User: What surface does this nanobody cover on CopZ, a copper chaperone from Bacillota?

Target: MESKVLRIKDLACPDCAKNIEQVLKRNKGIFNAEVSFMTGKLTVDYDPGVINLDDIKKTVGKLGYELAE

Starting nanobody: QVQLQESGGGLVQAGGSLRLSCAASGQTDSIDYMGWFRQAPGKEREFVALIRRSGGTTYYADSVQGRFTISRDNAETTVYLQMNSLKPEDTAVYYCAAILFDPADPYVVYKYWGQGTQVTVSS

In silico complex, binder last:
């Protein structure tokens, strides 16, 4: 089980932050996702045997955002 | 599609004030948020202020809270940023942003940016 802190570039609204959390939490292998709108900080707790960091980046990318470390 | 045009940037002494404007055109009924970001040389673009179209709720970065005020006109197609008590640290290119959610999948966001307007605060 791993925890990762990432940054969402140009995170633009509070609804955007909640949408990212909700979509990530629906993925198998995600135990928690928290997004701070003001800072763009994403904290994700996940099982690397089920989902990897590239899958998380792709998921967020489909919503219109780009992750950085 | 949305087009954004900023205006009102310039050079000002520390402690002074400026008012930025951003006019939106195109499919403006689709905009869910409008706001301002800024980018100082060598830095990543950062959030400044945001206004939600529905209800008019405003949000501010901690660094500008109490000094900057975002507002909009009655038609909700122009937003303003009143910048008071300006500091040299506020020097940046200020970008207007419009945020739209995809009506077919509201989890998907589209972001539109203006060309930017320079604000320079001298000490």

Advisor: It covers the target's loop and helix around C13 and C16, flanked by R7 and D10, by F37 and M38, and by L63 to Y65. Numbering runs sequentially along each chain, without an antibody scheme. All structures here are models, and binding effects are computed from them, not measured.

User: The first round changes the binder at Y33H, Y59H and Y107M. What happens?

Advisor: Y33 touches target C13 to D15, Y59 meets target P14 and F37, and Y107 lies along target N19 and V23, hydrogen-bonding to Q22 and R26. Predicted binding is much weaker than the start's. No reliable pose emerges, and no single change can be blamed.

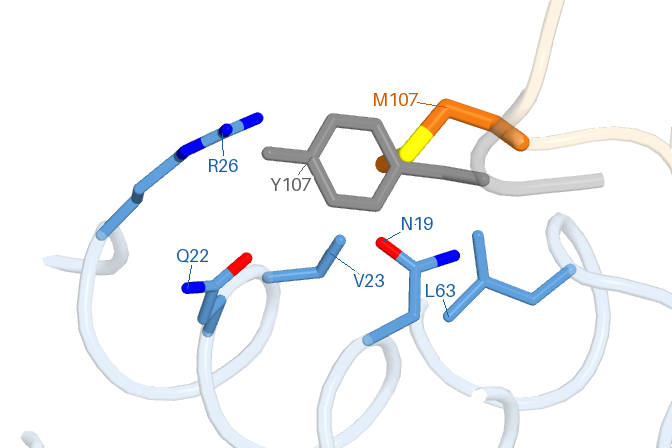
Y107M near target N19, Q22, V23 and R26, with the old side chain gray, the new one orange and target residues blue. These views use one predicted model apiece and draw its polar contacts as dashes; the text counts only contacts that most of the models share.

User: What about F101W, in CDR3?

Advisor: F101 rests against target C13, D15 and C16. The variant is predicted to bind much more weakly. Its placement is uncertain, but the larger ring may not fit beside the cysteines.

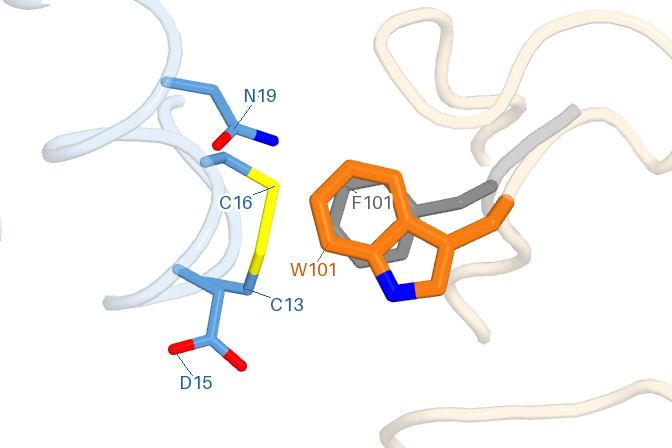
F101W beside target C13, D15 and C16.

User: And Y59V, Y107L and V108L together?

Advisor: Besides those tyrosine contacts, this involves V108, which touches target L63. Predicted binding weakens. L108 keeps its partner, but V59 loses target P14, L107 makes neither hydrogen bond, and binder P106 loses its backbone bond to target N19. Shorter, nonpolar replacements for tyrosine probably leave these partners unsatisfied.

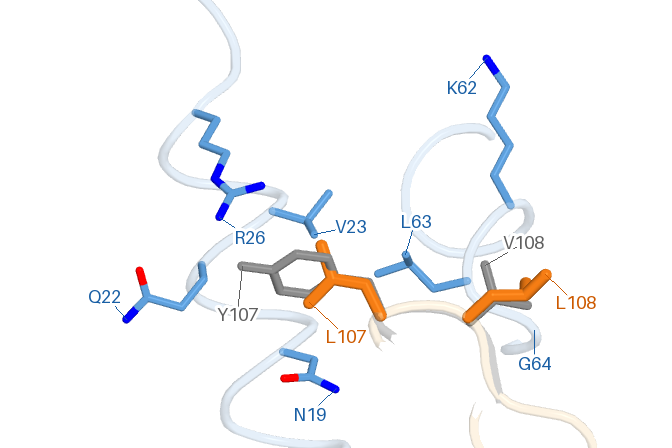
Y107L and V108L near target N19, V23 and L63.

User: How do Y33F, I99L and Y107V fare?

Advisor: Y33 hydrogen-bonds to target D15, I99 touches target A12, and Y107 lines the helix. The trio is predicted to bind far more weakly, with no dependable pose. Removing both hydroxyls could contribute.

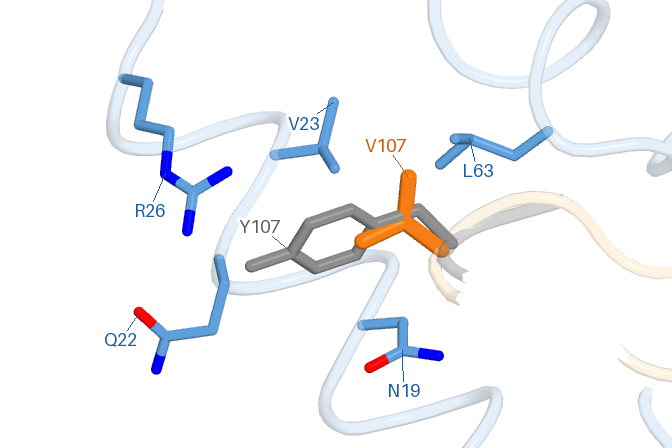
Y107V facing target N19, Q22, V23 and R26.

User: Does A104L matter?

Advisor: A104, in CDR3, has no lasting target contact. Predicted binding is essentially unchanged. Leucine makes none either, and the start remains the running best.

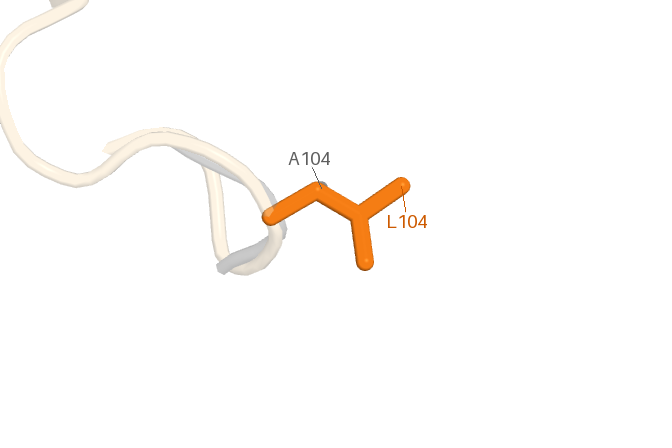
A104L, with no target residue close enough to draw.

User: Suppose G55D accompanies A104L?

Advisor: G55, in CDR2, also lacks a steady partner. The pair is predicted to bind more tightly and becomes the running best, the basis for further changes. Since A104L alone was neutral, G55D or the combination seems responsible. Neither new residue engages the target, so contacts don't explain the gain.

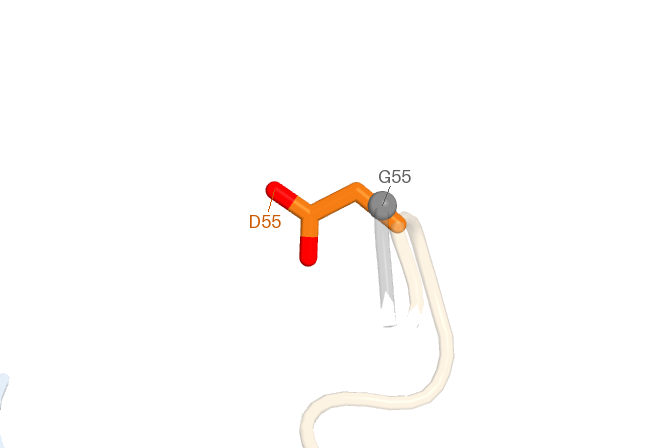
G55D, with no target residue in drawing range.

User: What does K111R do?

Advisor: K111, in CDR3, hydrogen-bonds to the backbone of target D10. With arginine, predicted binding is weaker. It bonds to the target backbone at K9, D10 and G64 and touches A12 and Y65, but binder Y33 and V109 lose contact with target D15 and G64, respectively. Accommodating its broad head may disturb the fit elsewhere.

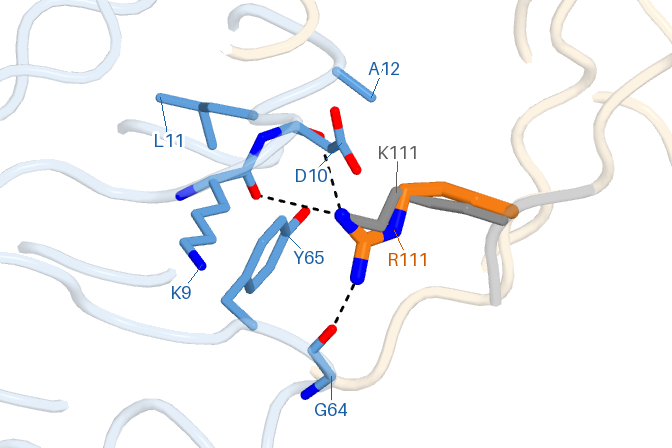
K111R among target K9, D10, A12, G64 and Y65.

User: And K111R with F101Q and V109I?

Advisor: K111 holds the target's D10 backbone and F101 covers its cysteines, while V109 pairs backbones with target L63 and touches G64 and Y65. This design is predicted to bind much more weakly. The model cannot place it with confidence; losing the aromatic cover is one possible cause.

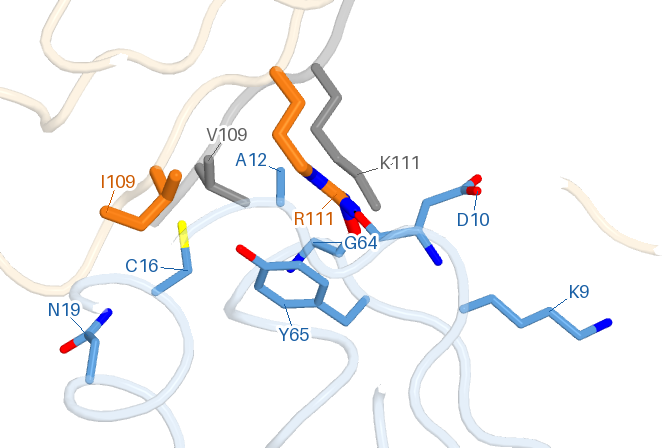
K111R and V109I near target D10, G64 and Y65.

User: What about V109L alone?

Advisor: Valine sits against target G64 and Y65. Predicted binding comes out weaker. Leucine keeps the backbone bond to target L63 and the Y65 contact, but trades G64 for C16, suggesting that a longer side chain fits less well.

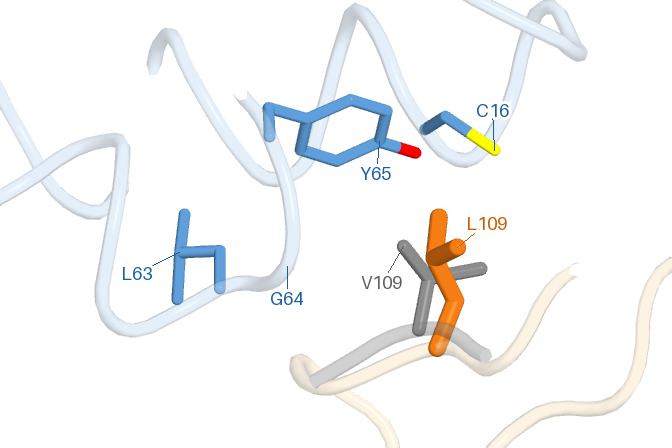
V109L near target C16, L63, G64 and Y65.

User: Next is L100G, in CDR3.

Advisor: L100 has no consistent target contact. The variant is predicted to bind more weakly. Binder K111 gains target Y65, but V108 and V109 lose their hold on target L63, and V109 leaves G64. Glycine may let the loop shift.

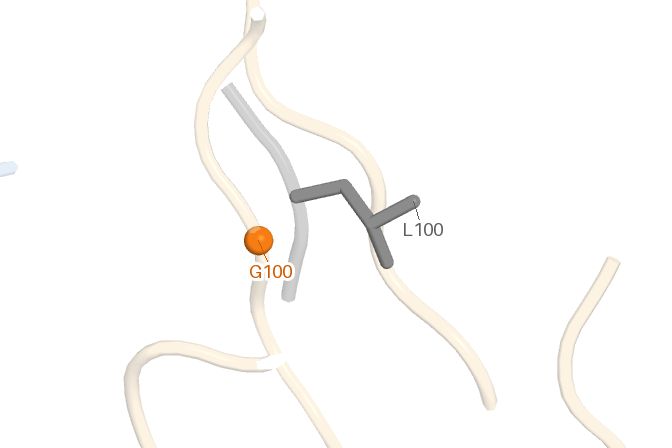
L100G, with no target residue near enough to show.

User: How about Y33W, I99Y and P106Q?

Advisor: Y33 bonds to target D15, I99 touches target A12, and P106's backbone bonds to target N19. Predicted binding is far weaker. W33 still bonds to D15, but Q106 only grazes N19, and Y99 bonds to the D10 backbone as binder K111 lets go. Binder F47 and L50 shift toward target A12, so the added bulk perhaps skews the interface.

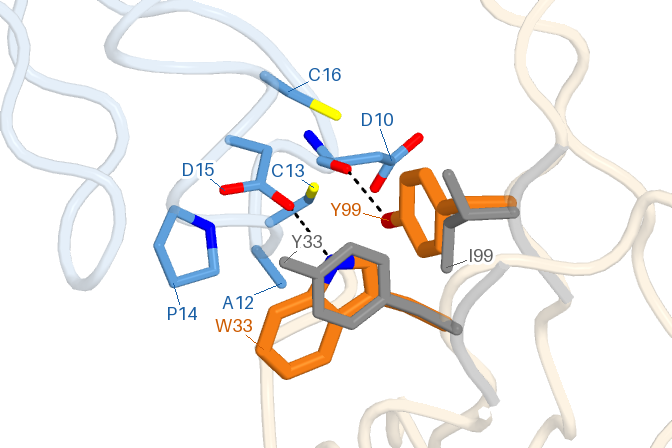
Y33W and I99Y near target D10, A12, C13, P14 and D15.

User: What follows from F101Y?

Advisor: This adds a hydroxyl to the ring covering target C13 and C16. The result is much weaker predicted binding, without a trustworthy pose. As with tryptophan, the site seems intolerant of extra size or polarity.

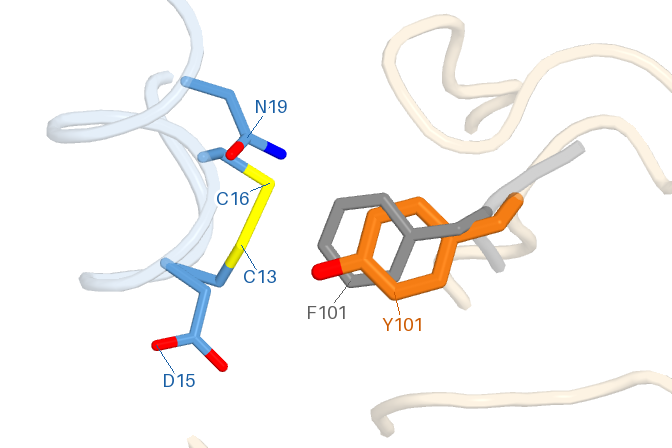
F101Y beside target C13, D15 and C16.

User: And Y107H?

Advisor: Tyrosine touches target N19 and V23 and bonds to Q22 and R26. Predicted binding stays about level, so the running best stands. Histidine keeps all but the R26 bond, suggesting that a smaller polar ring suffices.

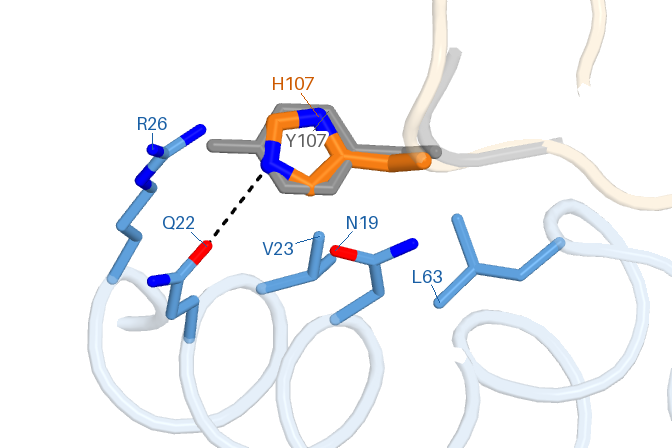
Y107H facing target N19, Q22, V23 and R26.

User: What of I99D, F101L and Y107F?

Advisor: The originals meet the target's A12, cysteines and helix, respectively. The combination is predicted to bind far more weakly. No convincing pose appears, though placing a charge near target D10 and removing the ring at 101 are both plausible costs.

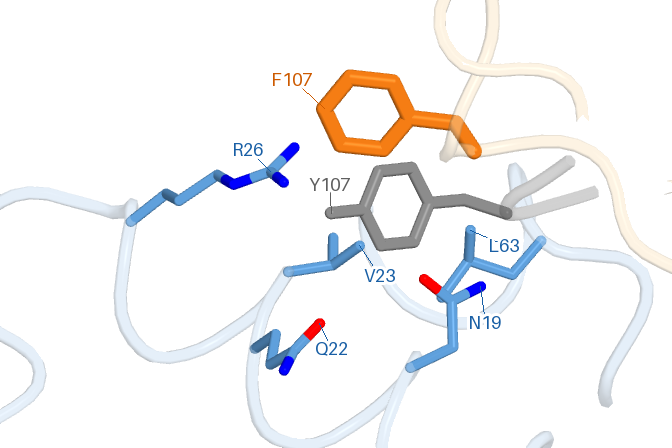
Y107F near target N19, Q22, V23 and R26.

User: Now L50M, Y59T and V109L?

Advisor: In CDR2, L50 touches target C13 and F37, and Y59 target P14 and F37; V109 adjoins target G64 and Y65. Predicted binding is weaker. M50 moves to A12, T59 keeps only F37, and L109 adds C16. Binder Y33 and F101 also shed contacts, so coverage around the cysteines probably suffers, though V109L was already unfavorable alone.

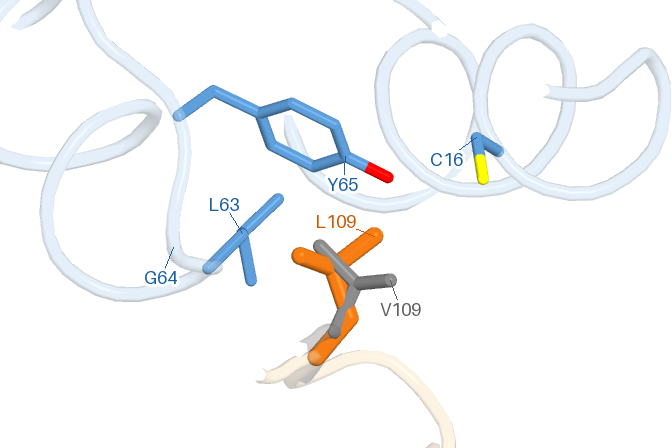
V109L beside target C16, L63, G64 and Y65.

User: What happens with Y110L?

Advisor: Y110, in CDR3, makes no steady target contact. Predicted binding is stronger, and this becomes the running best. Leucine has no partner either, but binder Y59 now touches target M38 and Y107 rests against target R26, hinting at an indirect adjustment of the fit.

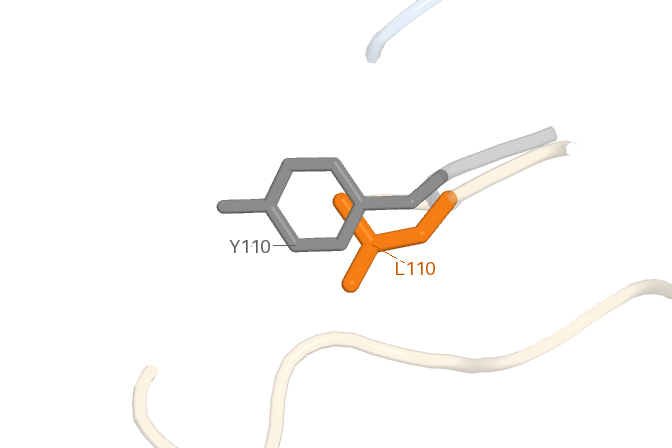
Y110L, with no target residue close enough to draw.

User: And R53L, L100G and V109T?

Advisor: R53, in CDR2, and L100 have no lasting partners; V109 meets target L63, G64 and Y65. The design is predicted to bind more tightly, so all three are kept. T109 retains the L63 backbone bond and adds a hydrogen bond to Y65, while binder K111 replaces binder F37 against target A12. Threonine's hydroxyl on a valine-sized frame may help, but credit cannot be assigned, and L100G was unfavorable alone.

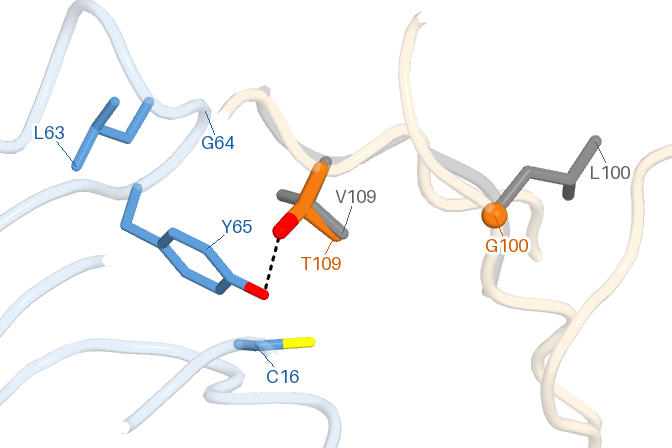
V109T and L100G, with target C16, L63, G64 and Y65.

User: Which design is best overall?

Advisor: That last one, carrying R53L, G55D, L100G, A104L, V109T and Y110L. It has a confidently modelled interface and is predicted to bind much more tightly than the start.

Final nanobody: QVQLQESGGGLVQAGGSLRLSCAASGQTDSIDYMGWFRQAPGKEREFVALIRLSDGTTYYADSVQGRFTISRDNAETTVYLQMNSLKPEDTAVYYCAAIGFDPLDPYVTLKYWGQGTQVTVSS

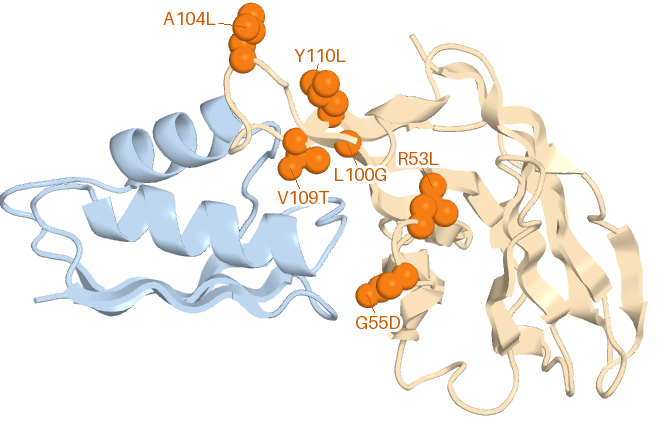
The final complex, with the target pale blue, the binder pale orange and changed side chains as orange spheres.

User: So what does this target want from a binder?

Advisor: The predictions favor phenylalanine at binder position 101 over the target's cysteines, with Y33 bonding to target D15 and I99 against target A12. Binder F47, L50 and Y59 cover the hydrophobic patch around target F37, while framework E44 and R45 form salt bridges with target R7 and D10. These positions, 101 aside, were changed only in groups or never, so their preferences are less certain.

Along CDR3, the models favor a hydrogen-bonding ring at 107, a compact residue such as threonine at 109 that preserves backbone pairing with target L63, and lysine at 111. They disfavor larger or more polar rings at 101, leucine at 109, arginine at 111 and replacing several contact residues at once. Positions without direct contacts deserve attention, since every predicted gain includes a change at one.